# Fitting a minibinder to tripartite motif-containing protein 2-like

The site on the target, tripartite motif-containing protein 2-like from Branchiostoma, mixes charged side chains with aromatic and aliphatic ones. A binder must strip water from this surface and repay the cost with well-placed contacts. All structures and binding changes described here are computational predictions rather than observations.

Target sequence: MADKRGKNSDGKKNTEKEETIEMVRFGGRGSRKTEFRRPTGVAVSQASEIFIADCSNERIMVCDTRGKVVRMFNTAVKGIFKAKLFKPHDVTVDKDGNLWVVGTIIVNEKKLLYDNLLVQFSTEGRFLTKLDLPLTGVTSGVAVRPCIFPPDPPAPKATSSSKKKSSTSEEKEEKVAVYPANPLEIVFTDQRSRMVERKGYSESCVNVITPDGEPVKVVGPRNTRKPTGVAVNQKGDLYVTDSWLHCVHVFMEGREVTKKYKKFGRFGSGDGQLDSPHGICLDLKGNVIVVDRGNWRVSVFDSEGKFVRHIMTDMPDLCAVAAGPNFLVVTCVGHCGTDTATIIPYSQ

Starting binder, a helical protein of 89 residues: NKYVRMAREAERLLENGDFDAFEEIFIEYLEEAVDDPSVDLEDILDLVLDFIGFHHNDAEKVLELMENPELRRRFERVLEKLYERMANR

This is the structural model for those sequences.
């Protein structure tokens, strides 16, 4: 009855939307609903919504795959008795579809003093949680991953239960232990100020925290110099662009992993070479997509770090990149009027 | 556009680790922008925050940490002009 046409139409409509992507460049410098000021971050949800961190306008822009802005929300945190806006630097989407946004908030205009923070929003811009980041420098990259080594369940208190000694000791400990339903970790880059540390060098790194802000791990303090972007694969491995070392760091974790670290790329303009890489993301096959900012292009590497191809050549000011199922979104952050985003057809 | 060229050269110098040359050209860029009436106040503020963020999260601390006294005085003058424009909004 209803149902052949309705089912075909719905499935066909969804399939056509995902399969039909045309290249479009949109934005331009400004504060209007169709404009950006320093679009430094981008993410794509599973529903193919595009989230852009419109840094200097203190907002997240939400776009469809045709580059149409469908909604926007201010990046606001609950202050003591009033909302306060912050500059979003980067955005990522967690498995529940919520957003994690890293950025800065000016706390004293007379001193141009700012703090770093990490804020969770719903996709509609409802404030969920705020984490203060104790950084004196810059963070420009954020990602989420599944918890690699969840903490041990809390031990049962030694008080009270004599019945633990018998049939249920281990089974009840497992059943009493409560893990979060879907544990995740937030990963962000940590670029220490070099001037502050001129007399003593401060290490750059990648930090891993829980959603409650508890430290999990400090990654790569001996490897990184200027970690700019971070992406995560399905195994929880970290892919980190380094704009000073002109490479991608790969940090691999897990009980089965015998090799914990590798890198790929080196300074240059040839195939597989990089110059000041910035944004990074992975496609569904685990290919690594890198904004090769200094070479005015996007470069694709396979999951082992072998060069595959270039995209978007001769494009200055490229900043951030994110992948959907059949498209990329790349931002440009320029001086004097080149603040744009570009949607590009992309086949895995 | 001279600002695009200065911005790209400053970024190149920073990414190559030539921090003294980076500071000199970025301060020159700030000086030209703050005196240019065609440059939007919000853009000047963004540039100053970028310079501060390279060093610290506090402009007064940046001034304390700058080792080149000529560049420190030039940056201090940029800050004074910025604050005057912010006050006259």
């Amino acid at each position: 009855m209803a149902d052949k046409r309705g089912k075909n139409s719905d499935g066909k409509k969804n399939t056509e939307k995902e399969e039909t992507i045309e290249m479009v460049r949109f934005g331009g410098r400004g504060s209007r609903k169709t404009e950006f000021r320093r679009p430094t971050g981008v993410a794509v949800s599973q529903a193919s919504e595009i989230f852009i961190a419109d840094c200097s306008n203190e907002r997240i822009m939400v776009c469809d795959t045709r580059g149409k802005v469908v909604r926007m929300f201010n990046t606001a945190v609950k202050g003591i008795f009033k909302a306060k806006l912050f500059k979003p630097h980067d955005v990522t989407v967690d498995k529940d579809g919520n957003l994690w946004v890293v950025g800065t908030i000016i706390v004293n205009e007379k001193k141009l003093l700012y703090d770093n923070l990490l804020v969770q929003f719903s996709t509609e811009g409802r404030f969920l949680t705020k984490l203060d980041l104790p950084l004196t420098g810059v963070t420009s990259g954020v990602a989420v991953r599944p918890c690699i080594f969840p903490p041990d369940p809390p031990a049962p208190k030694a008080t009270s239960s004599s019945k633990k000694k018998s049939s249920t000791s281990e089974e009840k400990e497992e059943k009493v232990a409560v893990y979060p339903a879907n544990p995740l970790e937030i990963v962000f880059t940590d670029q220490r100020s070099r001037m502050v540390e001129r007399k003593g060098y401060s290490e750059s790194c990648v930090n891993v925290i829980t959603p409650d802000g508890e430290p999990v791990k400090v990654v790569g303090p001996r490897n990184t110099r200027k970690p700019t972007g971070v992406a995560v694969n399905q195994k929880g491995d970290l892919y980190v662009t380094d704009s000073w070392l002109h490479c991608v760091h790969v940090f691999m974790e897990g009980r089965e992993v015998t090799k914990k670290y590798k890198k790929f790329g080196r300074f240059g303009s040839g195939d597989g070479q990089l110059d000041s890489p910035h944004g990074i993301c992975l496609d569904l096959k685990g290919n690594v997509i890198v904004v090769d900012r200094g070479n005015w292009r996007v470069s694709v590497f396979d999951s082992e770090g072998k060069f595959v191809r270039h995209i978007m050549t001769d494009m200055p000011d490229l900043c951030a990149v994110a992948a959907g199922p059949n498209f990329l979104v790349v931002t440009c952050v320029g001086h004097c009027g080149t603040d744009t985003a570009t949607i590009i057809p992309y086949s895995q | 556009n001279k600002y695009v060229r200065m911005a790209r050269e400053a970024e190149r110098l920073l990414e190559n680790g030539d921090f003294d040359a980076f500071e000199e050209i970025f301060i020159e860029y700030l000086e030209e922008a703050v005196d240019d009436p065609s440059v939007d106040l919000e853009d000047i503020l963004d540039l100053v925050l970028d310079f501060i963020g390279f060093h610290h999260n506090d402009a007064e601390k940046v001034l304390e940490l700058m080792e080149n006294p000529e560049l420190r005085r030039r940056f201090e003058r940029v800050l004074e002009k910025l604050y005057e424009r912010m006050a006259n909004r």

Each variant is made from, and compared with, the parent sequence, meaning the best design so far. Replacements are always in the binder.

## 1. D46->F + Y83->H

In helix 3, D46 touches target R38, hydrogen-bonds to S56 and forms a salt bridge with K87. In helix 5, Y83 lies against target K110 and L112, bonding to the K110 backbone. In this variant, predicted recognition of the target improves, and it becomes the parent sequence.

The pose shifts. F46 rests against target R38, C55, K87 and H89, while H83 bonds to the backbone of target E109 and K110. An aromatic ring may suit the long basic side chains around it, although the replacements cannot be credited separately here.

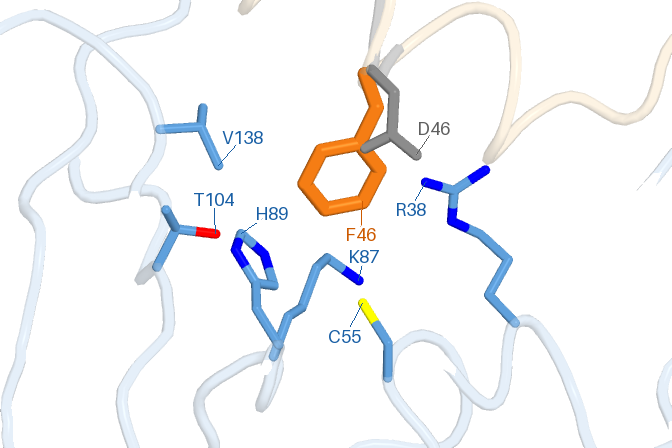
D46->F, with the old binder laid onto the new pose, shows the old side chain in gray, the new in orange, and target R38, C55, K87 and H89 in blue. The close-ups each come from a single predicted structure, whose polar contacts are dashed; the text goes by what most predictions agree on, which may be fewer bonds.

## 2. L79->F

L79, in helix 5, only grazes target L112. The predicted consequence for complex formation is a loss.

F79 reaches target K111 and L112, but binder H83 loses its bond to the target K110 backbone. The larger ring may disturb its neighbors' fit.

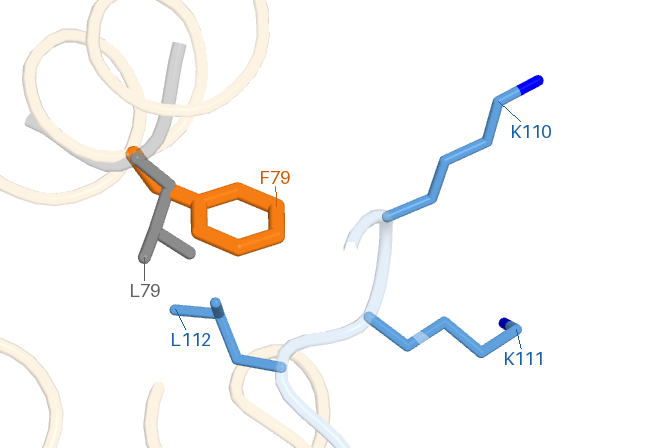
L79->F is shown with target K110, K111 and L112.

## 3. F54->H + N57->L

F54, in helix 3, contacts target W244. N57, in the following loop, lies against target Y114 and hydrogen-bonds to its backbone, partly through its own. Predicted binding suffers.

In a shifted pose, H54 meets target V138 instead, and L57 has no steady partner. Either lost interaction could be responsible.

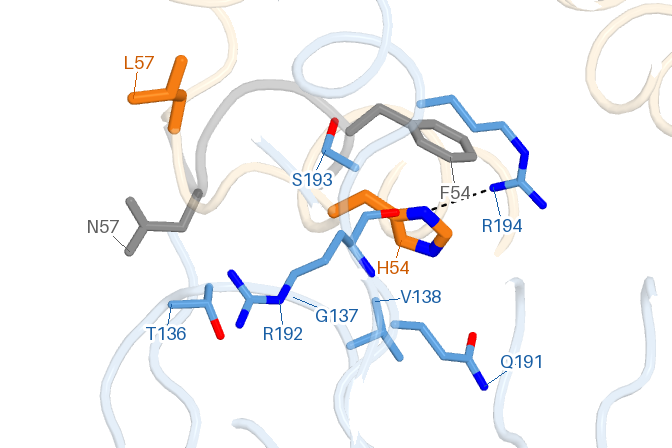
F54->H + N57->L is shown near target V138, Q191 and R192.

## 4. L49->Q

L49, in helix 3, rests against target Y114. The replacement is expected to leave the binder less able to bind.

Q49 still touches that tyrosine, but binder L45 parts from target I106. A polar amide probably suits this hydrophobic patch less well than leucine.

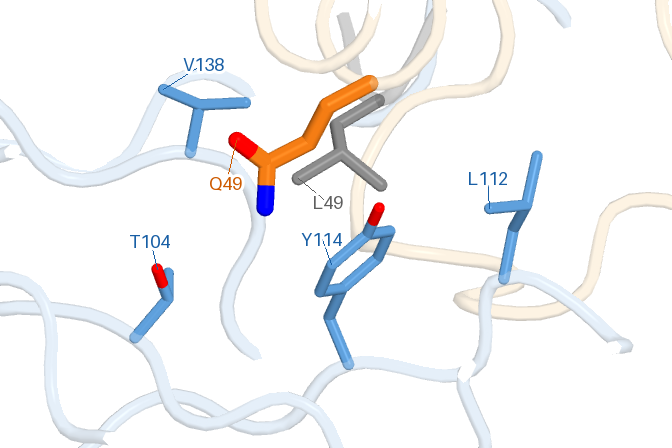
L49->Q is shown with target T104, L112, Y114 and V138.

## 5. D43->H

D43, in helix 3, forms salt bridges with target R29 and R38. Modelled recognition improves over the parent sequence, and H43 is carried forward.

H43 lies against target H335, and binder L55's forerunner in the sequence, H55, gains contact with target Y201. Ring contact may be worth more here than salt bridges that compete with water.

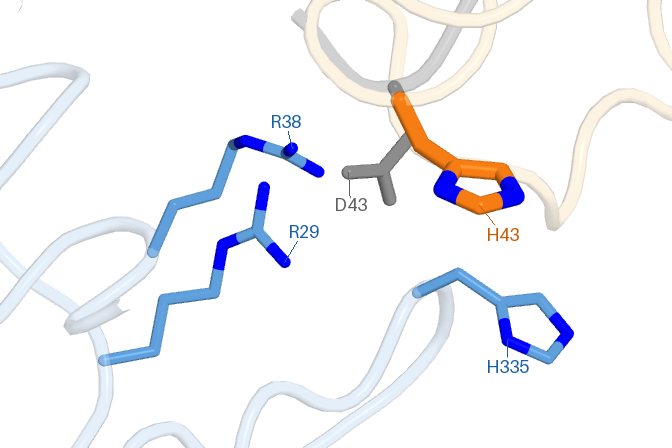
D43->H is shown with target R29, R38 and H335.

## 6. D40->G + F54->I

Loop residue D40 pairs with target R29 and R37 and shares a backbone hydrogen bond with H335. Binder F54 touches target Y201 and W244 and bonds through its backbone to R192. The computed effect on complex formation is a loss.

G40 has no steady contact, and I54 moves to target S193 and M195. Lost charge pairing, lost aromatic contact or a looser loop could each contribute.

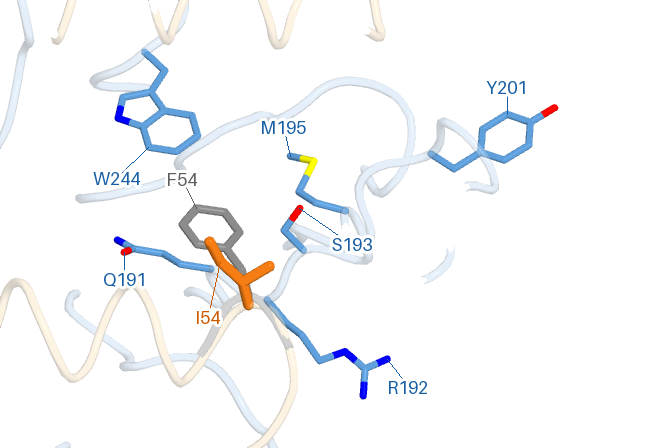
F54->I is shown with target S193, M195, Y201 and W244.

## 7. F46->L

F46 sits among target R38, C55, K87 and H89. With leucine here, predicted binding suffers greatly.

L46 merely brushes target R38, C55 and H89, and binder E42 loses its hydrogen bond to target S56. This single replacement suggests that hydrophobicity is not enough, and that the site needs the ring's breadth.

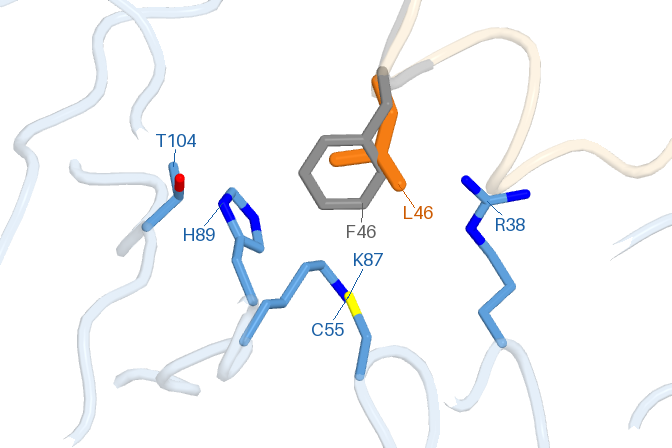
F46->L is shown with target R38, C55, K87 and H89.

## 8. N57->L + E60->Q

N57 bonds to the target Y114 backbone, while E60, in helix 4, forms a salt bridge with target K111. The variant is expected to be far less able to bind.

L57 only skims target L112 and L113, and Q60 has no steady partner. New salt bridges elsewhere apparently cannot make up for the polar contacts lost along this stretch of the target.

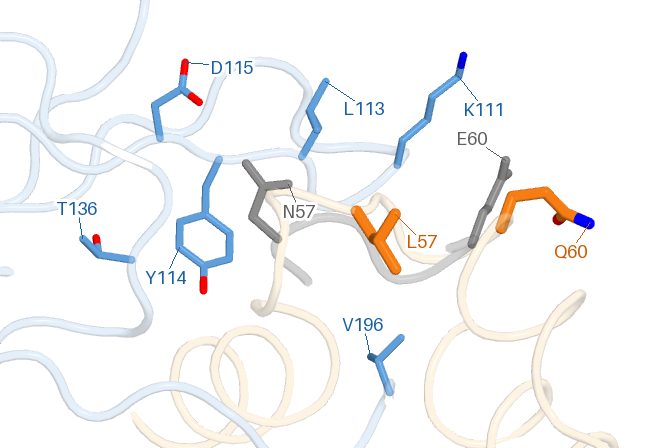
N57->L + E60->Q is shown with target K111, L113, Y114 and D115.

## 9. R8->W

R8, in helix 1, leans on target F267. Predicted recognition is about equal to that of the parent sequence, which is retained.

W8 touches target H246 as well as F267, but binder D40 and F46 lose contact with target R37 and R38, respectively. The gains and losses may cancel.

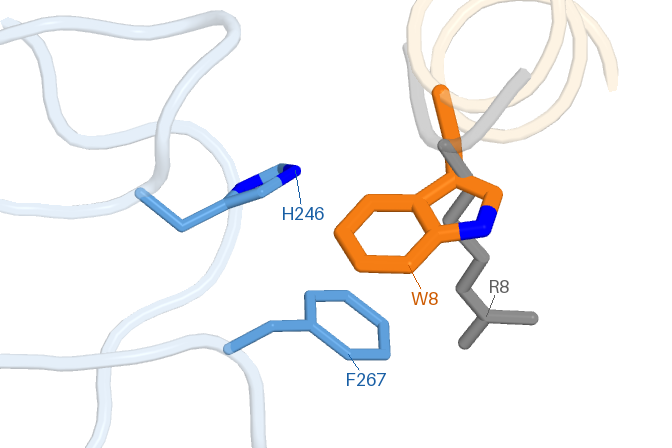
R8->W is shown with target H246 and F267.

## 10. R8->E + F22->H

R8 touches target F267, and F22, in helix 2, contacts target Y201 and W244. The predicted consequence for complex formation is a large loss.

The pose shifts, with E8 close to the like-charged target D275 and H22 against target M195. Charge repulsion and lost aromatic packing are both plausible causes.

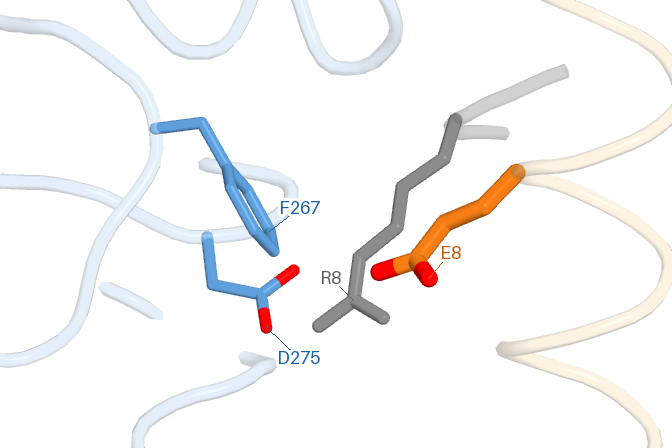
R8->E is shown with target F267 and D275.

## 11. Y3->W + A59->M

Y3, in helix 1, lightly touches target W244. A59, in helix 4, shares a backbone hydrogen bond with target K111. Modelled binding suffers severely.

W3 makes no steady contact. M59 lies against target K111 and L112 without the backbone bond, and binder N57 loses its backbone pairing with target Y114. Methionine may wedge the chains apart, though its effect is not isolated.

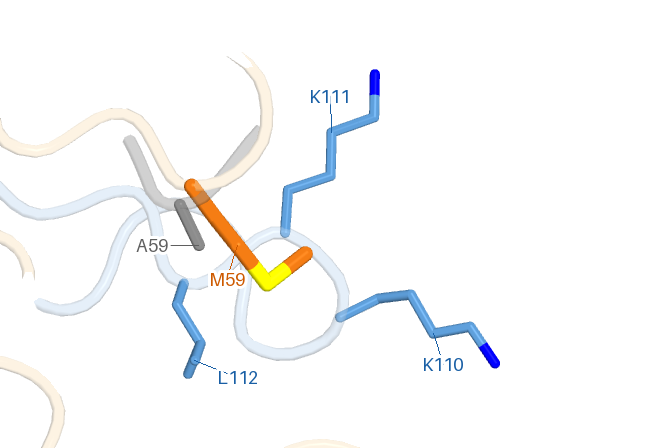
A59->M is shown with target K110, K111 and L112.

## 12. E11->K + E60->P

E11, in helix 1, contacts target L245, and E60 pairs with target K111. These replacements are predicted to leave the binder much less able to bind.

K11 touches target W244 and bonds to S276, while P60 meets target K111 without a salt bridge. Removing acids near basic target residues may be costly, and proline may also strain helix 4.

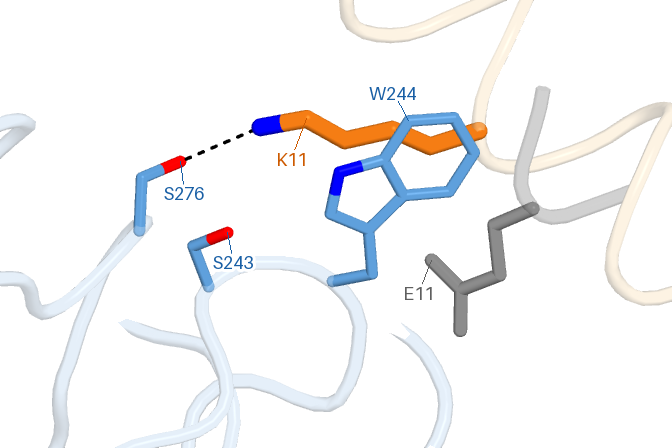
E11->K is shown with target S243, W244 and S276, the old binder laid onto the new pose.

## 13. E23->V

E23, in helix 2, lies against target Y201 and hydrogen-bonds to it. Predicted recognition is far poorer than in the parent sequence.

The pose shifts, and V23 scarcely reaches target M195. Binder F22 and H55 part from target W244 and Y201, respectively, suggesting that the glutamate helps align this whole region.

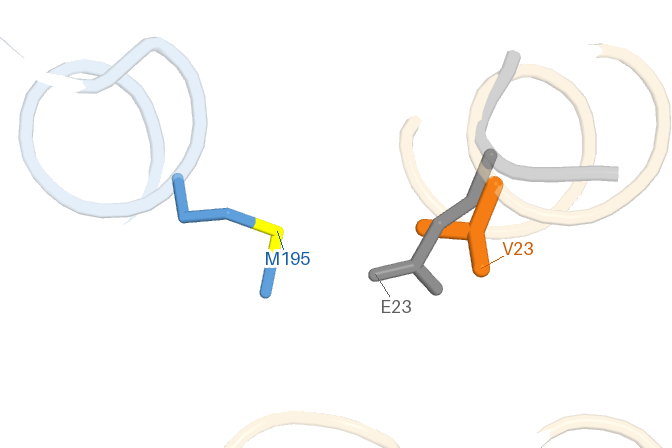
E23->V is shown with target M195, the old binder laid onto the new pose.

## 14. D40->Y + N57->L

D40 forms salt bridges with target R29 and R37, and N57 bonds to target Y114. The computed effect on complex formation is a large loss.

Y40 gives up the salt bridges but touches target R29, H335 and C336 and bonds to the G337 backbone. L57 has no steady contact. Every variant containing L57 fares worse, which implicates the asparagine's hydrogen bonds, although it is never replaced alone.

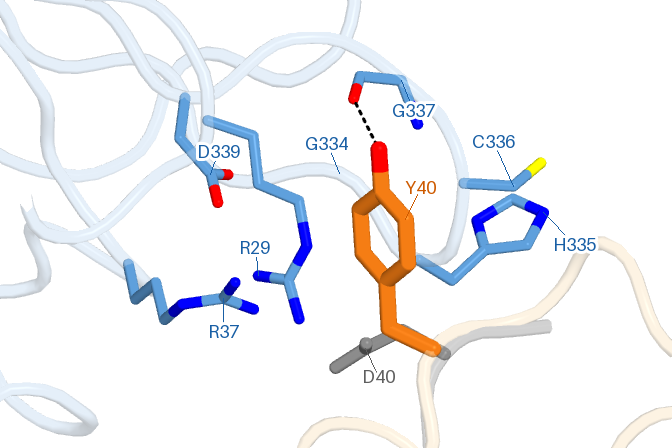
D40->Y is shown with target R29, R37, H335, C336 and G337.

## 15. V4->N + H55->L

V4, in helix 1, grazes target D275. H55, in helix 3, touches target Y201 and makes hydrogen bonds with R192 and G200. Predicted binding improves, and both replacements are kept.

N4 only brushes target D275, S276 and G294. L55 stays against target Y201 without the hydrogen bonds. Leucine may be easier to bury there, but the contacts do not clearly explain the gain.

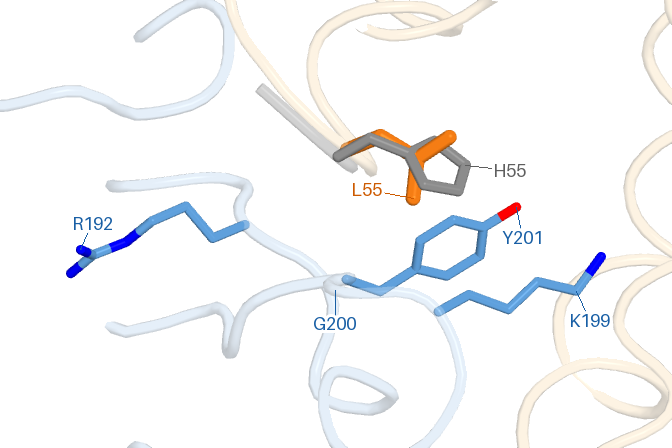
H55->L is shown with target R192, K199, G200 and Y201.

## What the target wants

Variant 15 is the best design overall, with far better predicted binding than the start. It carries V4->N + D43->H + D46->F + H55->L + Y83->H.

Final sequence: NKYNRMAREAERLLENGDFDAFEEIFIEYLEEAVDDPSVDLEHILFLVLDFIGFLHNDAEKVLELMENPELRRRFERVLEKLHERMANR

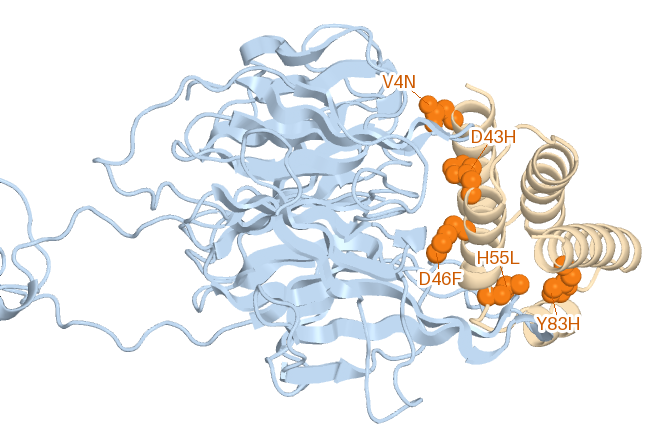
The final complex shows the target in pale blue and the binder in pale orange, with side chains that differ from the start as orange spheres.

The predictions favor a helix 3 with phenylalanine at position 46, among target R38, C55, K87 and H89, histidine at 43 against target H335, and leucine at 49 against target Y114. Around target Y201 and W244, they favor a hydrogen-bonding glutamate at binder position 23 and, less certainly, phenylalanines at 22 and 54 and leucine at 55.

Paired replacements also suggest keeping binder N57, a small residue at 59 and an acid at 60 along target K111 to Y114. They likewise support binder H83 beside target E109 and K110, and acids at binder positions 11 and 40, which finally pair with target R225 and with R29 and R37.

The predictions disfavor a smaller side chain at binder position 46, a polar one at 49, added bulk at 79 and possibly a negative charge near target D275. Added contacts seem to help little when they displace backbone hydrogen bonds.